# Mutations in a minibinder against L-threonylcarbamoyladenylate synthase

The binder covered a surface of L-threonylcarbamoyladenylate synthase, from Fastidiosibacteraceae, where nonpolar side chains on β-strands were bordered by loops. One loop presented a proline and a phenylalanine, and the C-terminal segment supplied a pair of arginines. All structures and binding effects described here were inferred by computation, and none was observed experimentally.

Target sequence: MHKNDLEKLVFLLKAQKVLALPTESVYGLSTILESDAVAKIVALKKRSANKGFIVLSSNIEHLLRVIDQTHLTDNHLAKLQTHYNRATTWVAPVKPEFRWLTGPFESIAVRLTTHPLLSELTNMLDQAIVSTSANISNMPAATSAHEVYDYFGEKVDYIYPQADFVATKPSRLIDLLTGRILRE

Starting binder, 71 residues: SLFEKLLDIFPEYADDLEFILFALSLEREFEKSGDKDDSDFIKILKEYFKMFPGGFPEVAAAVRKVIRRSR

Structure prediction before any mutation:
Amino acid sequence: MHKNDLEKLVFLLKAQKVLALPTESVYGLSTILESDAVAKIVALKKRSANKGFIVLSSNIEHLLRVIDQTHLTDNHLAKLQTHYNRATTWVAPVKPEFRWLTGPFESIAVRLTTHPLLSELTNMLDQAIVSTSANISNMPAATSAHEVYDYFGEKVDYIYPQADFVATKPSRLIDLLTGRILRE
Amino acid sequence: SLFEKLLDIFPEYADDLEFILFALSLEREFEKSGDKDDSDFIKILKEYFKMFPGGFPEVAAAVRKVIRRSR
């Protein structure tokens, strides 16, 4: 049981810090869903890095806060709540008040995670976190705390030491409205 | 489809979430325009990519201006 570790991570997230956390298959730079906090990640990755953000939570209600439900059916909502064998990220319509996160794009990537650490964090935090791959430029995403430190040094506020991944491949990306697979 | 063509033209970005969101957004914008021929659109897109390498939001903004002006 790592209760003291979880309490520390929740404290750092509430303080709008940038944490390097293990996600499904790679380390992600993660923070709370606040524009000032996310701006710190954007600054670390500059223009050349993969800046796609995923909103992660173990609780569907946290994800629905960012999703524009205007054109969603009950079937769409059921898909969002389904746990799949292959980790799945949905590309869904974003609410206008969260366009600061997606810029000119009208869609947002969301994942209902079952990752043990991320699930406990989002549950204790009682909100989603924002995450993007922990890399610079065209380099591969970090798969160890050492690689995170090599990329970012002390510019990241905390690096979770264990590479506790639950998958070998990135999540599948699916367009929620159409069911089209965007990335296997 | 335009989405699939964009992935074929820029295969180096096929796993990039920002690029995928960019390509999907452009496909939807093009479909709304009603134009069936995407060849001029693709030519313009390639020119903007030369000006803004890896700058997907900037390229998207520029291309949307062209779509809206043309029809």

Binder helix 2 formed most of the starting interface, laying L17, I20 and L21 across a target patch that included I54, V91, A109 and L173. Farther along the helix, E27 and R28 formed salt bridges with target R180 and D175, respectively. Helix 1 met the target's C-terminal segment, and helix 4 lay beside target P104. Each mutant of the binder was compared with its parent, the best design up to that point.

## 1. D16->N

The mutation D16->N left the ranking essentially unchanged. In this binder loop, aspartate had only grazed target N50, whereas asparagine rested against it. Exchanging a carboxylate for a similarly sized amide brought no evident advantage, and the starting design remained the parent.

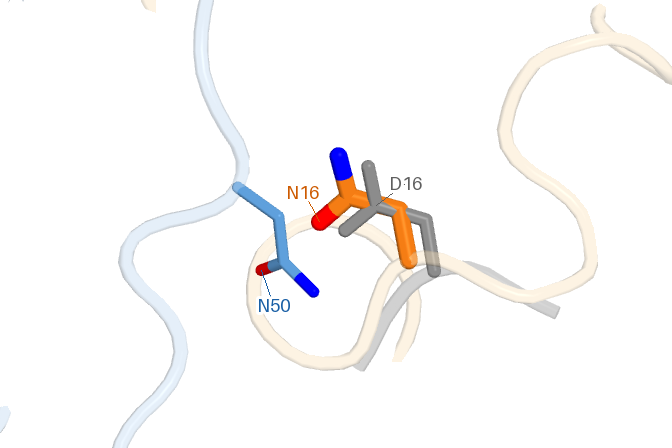
D16->N beside target N50, with the old side chain in gray, the new one in orange and the target in blue. Each close-up shows one of several predicted models, with close polar atoms joined by dashes; the text follows the consensus of the predictions, so the two can differ.

## 2. A60->F

A60->F was favored by the calculation. The alanine in helix 4 had made no lasting contact, but phenylalanine reached target P104 and F105. Aromatic rings pack well against both proline and other aromatic rings, which probably explains the gain, even though binder E18 lost its contact with target F105. This mutant became the parent.

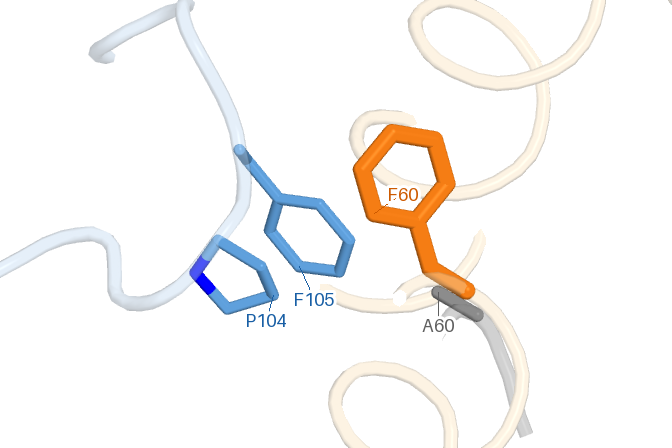
A60->F with target P104 and F105.

## 3. L24->A, F56->H, P57->L and R64->I

The mutant combining L24->A, F56->H, P57->L and R64->I ranked far lower and was discarded. Binder positions 24 and 56 lost their light contacts, while L57 stayed against target P104 and F105. Isoleucine could not replace the hydrogen bond from binder R64 to the target P104 backbone. Elsewhere, binder L17 left target I54, and binder R28 lost its hydrogen bond to target S107. The penalty may reflect these losses together.

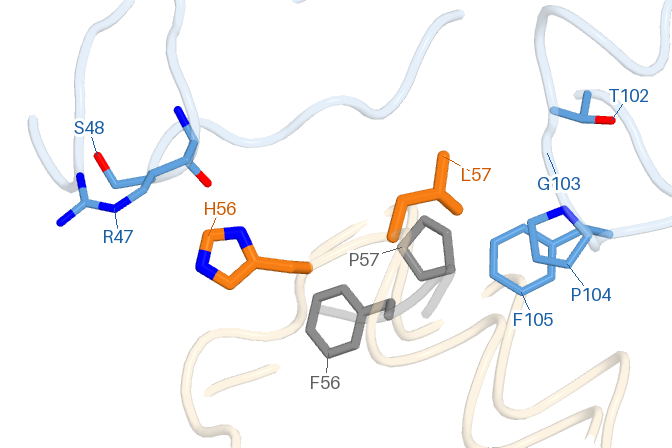
P57->L and F56->H, with target residues including P104 and F105.

## 4. L21->I, P57->A, E58->A and A61->R

Together, L21->I, P57->A, E58->A and A61->R had a positive predicted effect. Binder R61 added a contact with target P104, plausibly through the aliphatic part of its long side chain, and binder S25 settled against target F105. Binder I21 and A57 kept their predecessors' partners, and position 58 stayed out of contact. Fuller coverage of the target loop is a reasonable explanation, although no mutation was isolated. All four were carried into the new parent.

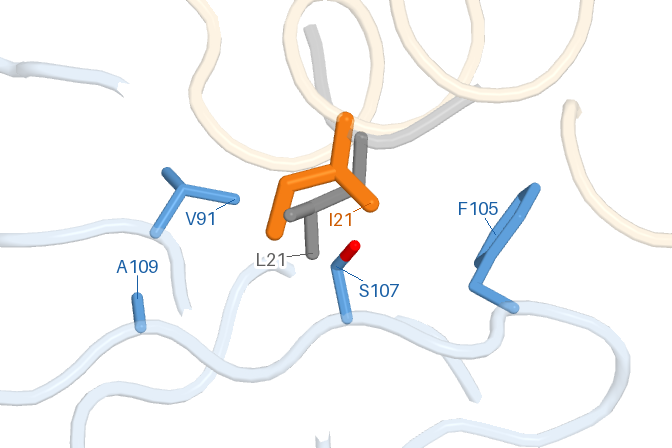
L21->I with target V91, F105, S107 and A109.

## 5. A14->S, I21->L, K43->R and R61->Y

The set A14->S, I21->L, K43->R and R61->Y was computed to be unfavorable and was not kept. The mutated positions changed little in their contacts: binder L21 still met target V91 and F105, and binder Y61 still met target P104. Binder R64 lost its hydrogen bond to the target backbone, but the contacts offer no clear explanation for the decline.

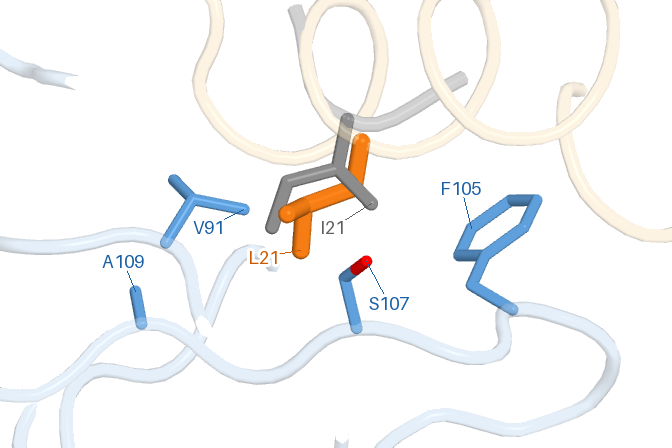
I21->L with target V91, F105, S107 and A109.

## 6. D15->M

The predicted effect of D15->M was neutral, so the parent was retained. Methionine preserved both the packing and the hydrogen bond with target R183. That bond came from the binder's loop backbone, which may explain why a very different side chain was tolerated. New contacts between binder D16 and target N50 brought no net benefit.

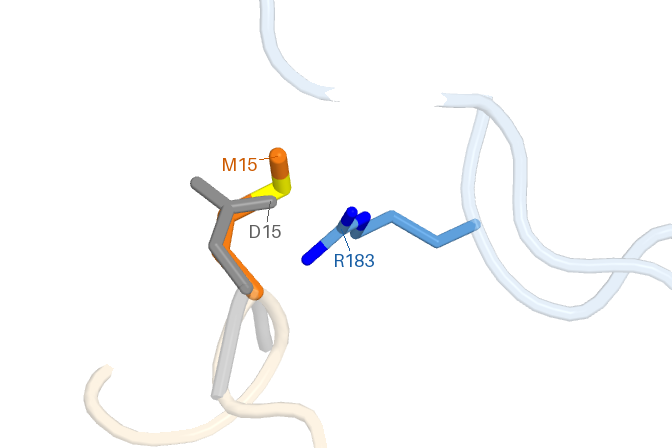
D15->M beside target R183.

## 7. S1->D

With S1->D, the mutant ranked about level with the parent and was not adopted. Serine at the binder's N-terminus had no stable partner, and aspartate only brushed target R180. The charges were complementary, but no salt bridge formed.

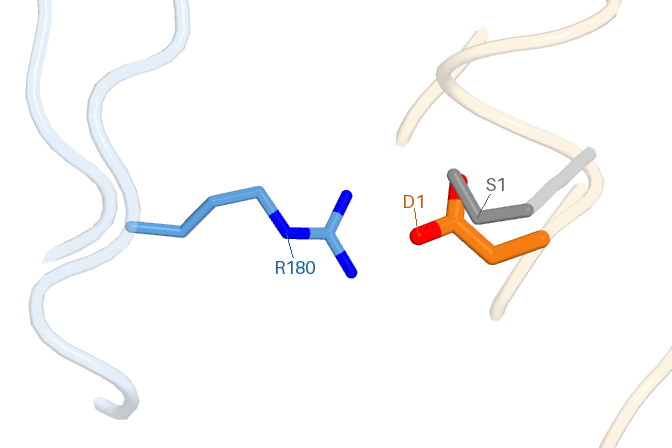
S1->D near target R180.

## 8. F3->K, L17->M, F22->Y and E27->D

The calculation strongly disfavored the combination of F3->K, L17->M, F22->Y and E27->D, and the parent stood. In helix 1, F3 had lain against target R180 and L182. Lysine scarcely reached them and brought a positive charge toward the arginine. In helix 2, M17 lacked leucine's contact with target A109, whereas Y22 remained on target F105 and D27 kept the salt bridge to target R180. Poorer nonpolar packing is a likely contributor.

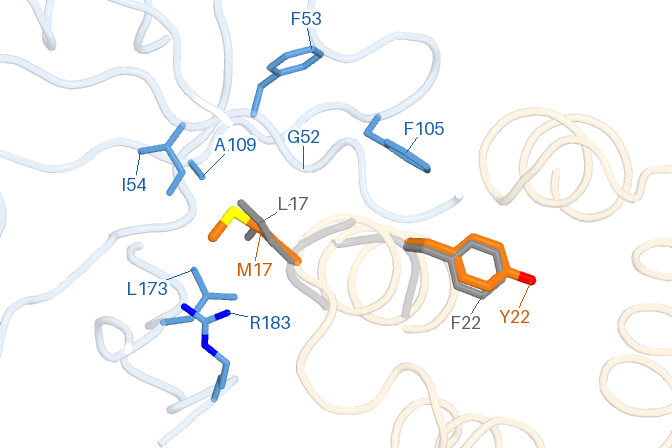
L17->M and F22->Y, with target residues including I54, F105, A109 and L173.

## 9. I21->F, S25->Y, G55->S and R61->I

Introducing I21->F, S25->Y, G55->S and R61->I had a large negative predicted effect, and none was kept. Binder F21 touched more of the target, adding T102, S107, I108 and A109, while position 25 moved from target F105 to E106. Binder I61 no longer reached target P104, and binder D15 and I20 lost interactions with target R183. The added rings may have been too bulky for helix 2 to sit as before.

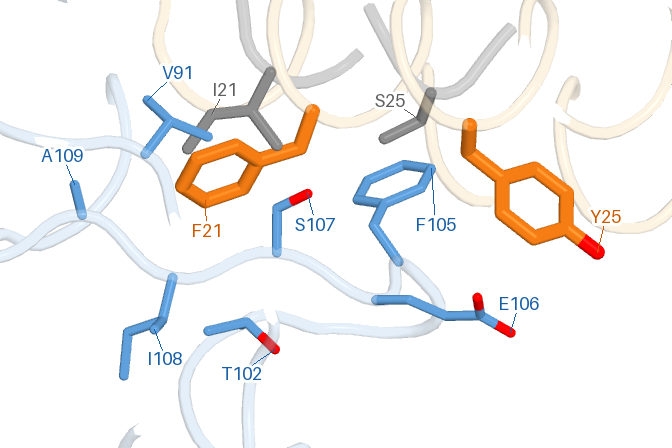
I21->F and S25->Y, with target residues including V91, F105 and E106.

## 10. D15->Y, L24->F, R28->E and R64->W

A mutant bearing D15->Y, L24->F, R28->E and R64->W was computed to be highly unfavorable and was set aside. Reversing the charge at binder position 28 removed the hydrogen bond to target S107 and replaced the salt bridge to target D175 with a probable repulsion. Binder W64 also lost the bond to target P104. Binder Y15 kept the existing contacts, and F24 gained target R180 and L182, evidently without rescuing the mutant.

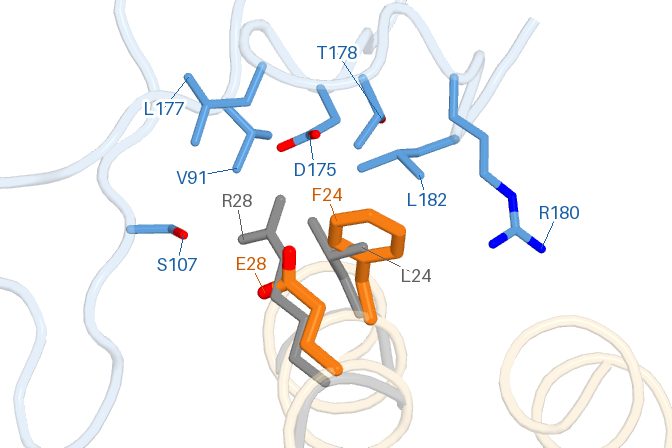
L24->F and R28->E, with target residues including S107, D175, R180 and L182.

## 11. I9->E

I9->E made no appreciable difference to the ranking and was not carried forward. Neither side chain at this helix 1 position engaged the target steadily, which probably explains why a charge could replace a nonpolar group.

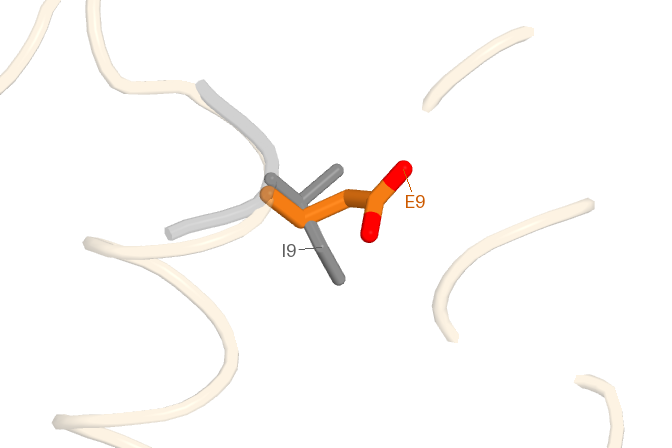
I9->E, with no target residue near enough to be drawn.

## 12. I21->V, G54->Q, F60->K and R64->K

With I21->V, G54->Q, F60->K and R64->K, the binder ranked much lower, leaving the parent in place. The shorter valine kept target F105 but lost V91, and binder Q54 found no partner. Neither lysine held the target loop as binder F60 and R64 had. The binder shifted, and its A57 and R61 also parted from target P104. This broad disengagement of helix 4 probably accounts for much of the penalty.

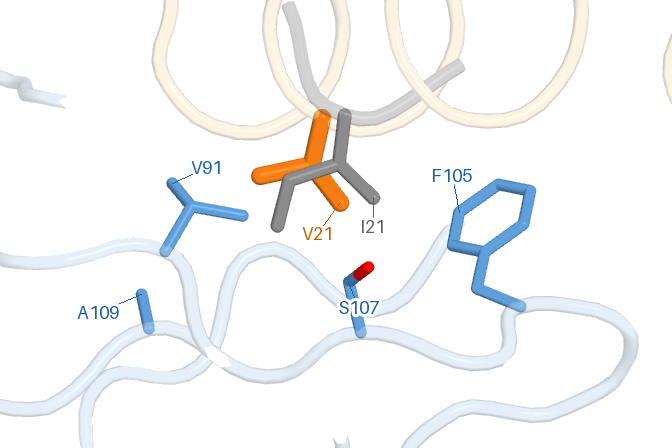
I21->V with target V91, F105, S107 and A109.

## 13. G54->D

G54->D was neither favored nor disfavored by the calculation. Glycine in this binder loop had made no lasting contact, whereas aspartate lay against target R47 without forming a salt bridge. The peripheral contact apparently added little, and the parent was unchanged.

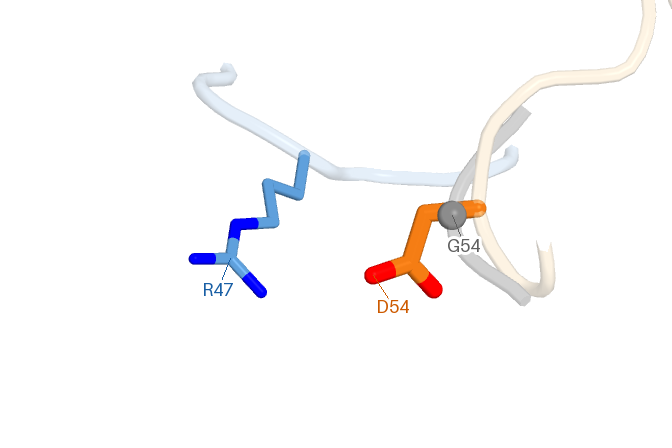
G54->D beside target R47.

## 14. E18->V

E18->V was computed to be neutral and was not retained. Valine kept glutamate's contact with target K51 and added N50, while binder D16 formed a salt bridge with that lysine. This helix 2 position therefore seemed not to require an acid, perhaps because a neighboring one could compensate.

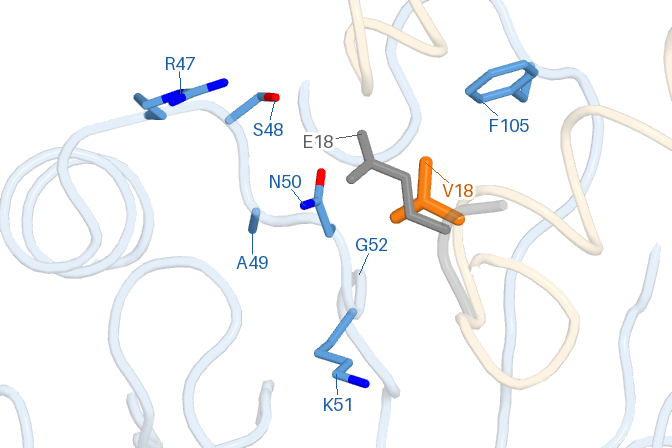
E18->V, with target residues including N50 and K51.

## 15. A57->G

The A57->G mutant ranked about the same as the parent, which was kept. Without the methyl group, position 57 only skimmed target P104 and F105, and binder R64 lost its hydrogen bond to the P104 backbone. Neither interaction appeared essential in this setting, which cautions against blaming earlier declines on that bond alone.

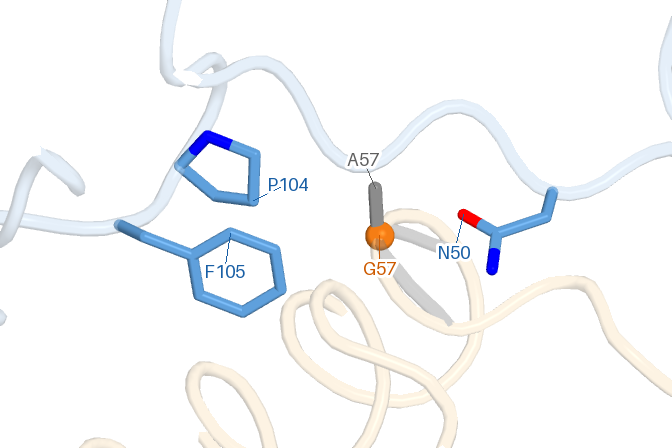
A57->G with target N50, P104 and F105.

## 16. L17->Y, R28->G, G54->R and F60->Y

The joint predicted effect of L17->Y, R28->G, G54->R and F60->Y was negligible, and the parent remained. Binder Y17 kept leucine's partners, added target T89 and hydrogen-bonded to target R111. Binder R54 formed hydrogen bonds to target N138 and the S48 backbone, and binder Y60 preserved the ring packing on target P104 and F105. Against this, binder G28 gave up the bonds to target S107 and D175, and binder D15 and I20 lost target R183. Gains and losses may have cancelled.

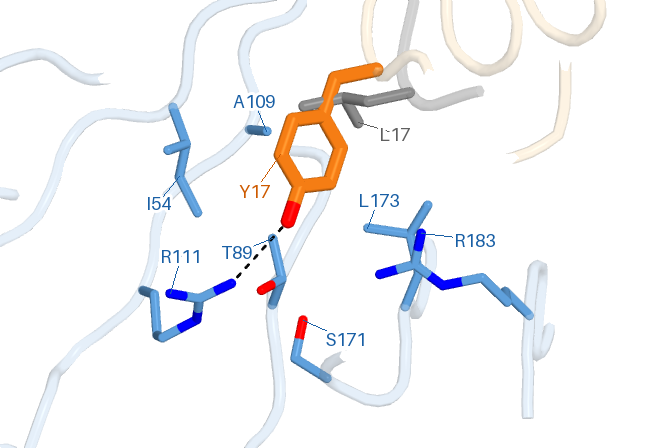
L17->Y, with target residues including I54, T89, R111 and L173.

## 17. D16->R, L17->E, I20->G and A57->Y

The combination D16->R, L17->E, I20->G and A57->Y was disfavored by the calculation and was dropped. Binder E17 gained a salt bridge with target R183 but lost target G52 and A109, and binder G20 kept only faint contact with target L173 and L182. Binder R16 bonded to target N138, and binder Y57 spread over target T102 through F105. Placing a carboxylate on the nonpolar patch while removing a nearby isoleucine probably outweighed these additions.

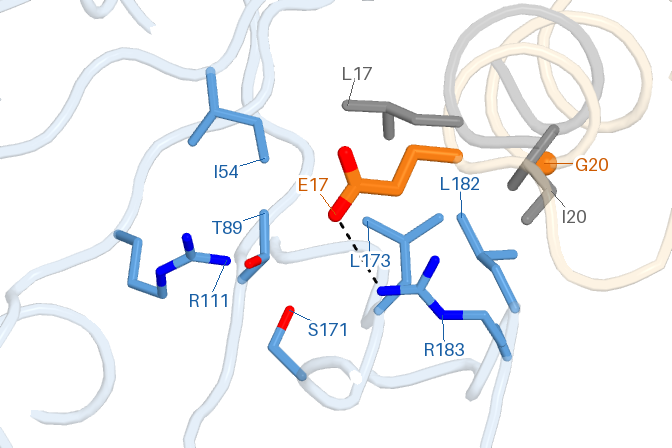
L17->E and I20->G, with target residues including I54, L173, L182 and R183.

## The final design and the preferences of the target

The best design was mutant 4, which carried A60->F together with L21->I, P57->A, E58->A and A61->R. It ranked far higher than the starting binder, and its interface was predicted with confidence.

Final sequence: SLFEKLLDIFPEYADDLEFIIFALSLEREFEKSGDKDDSDFIKILKEYFKMFPGGFAAVFRAVRKVIRRSR

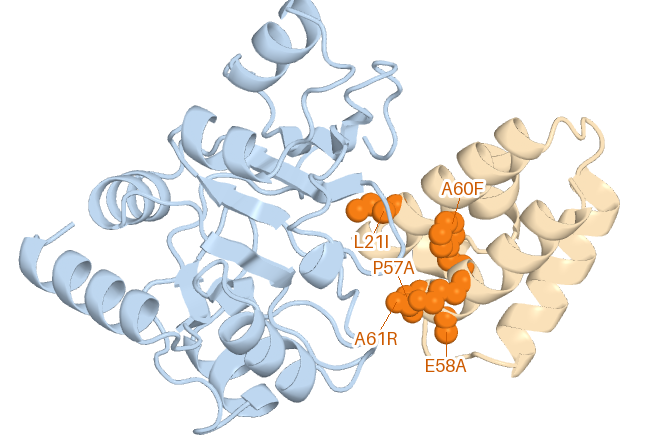
The final complex, with the target in pale blue, the binder in pale orange and side chains that differ from the start as orange spheres.

The predictions favored a binder that covered both the nonpolar strands and the P104–F105 loop of the target. The clearest evidence was for an aromatic ring on that loop at binder position 60, the only gain traced to a single mutation. Support for other positions came from combined mutations and was less certain. It pointed to hydrophobic side chains at binder positions 3, 17 and 20, a medium-sized aliphatic residue at 21, and arginines at 61 and 64 beside target P104. Binder E27 and R28 complemented target R180 and D175, although the loss of R28 was tolerated in a mutant with new contacts elsewhere. Single substitutions at binder positions 1, 9, 15, 16, 18, 54 and 57 mattered little.

The disfavored combinations suggested avoiding charged residues at binder positions 3, 17 and 60, an acid facing target D175, glycine at binder position 20, and large rings at 21 and 25 together. Additional contacts alone did not ensure better predicted binding. The calculation preferred to keep helix 2 seated on the strands while helix 4 packed against the target's P104 and F105.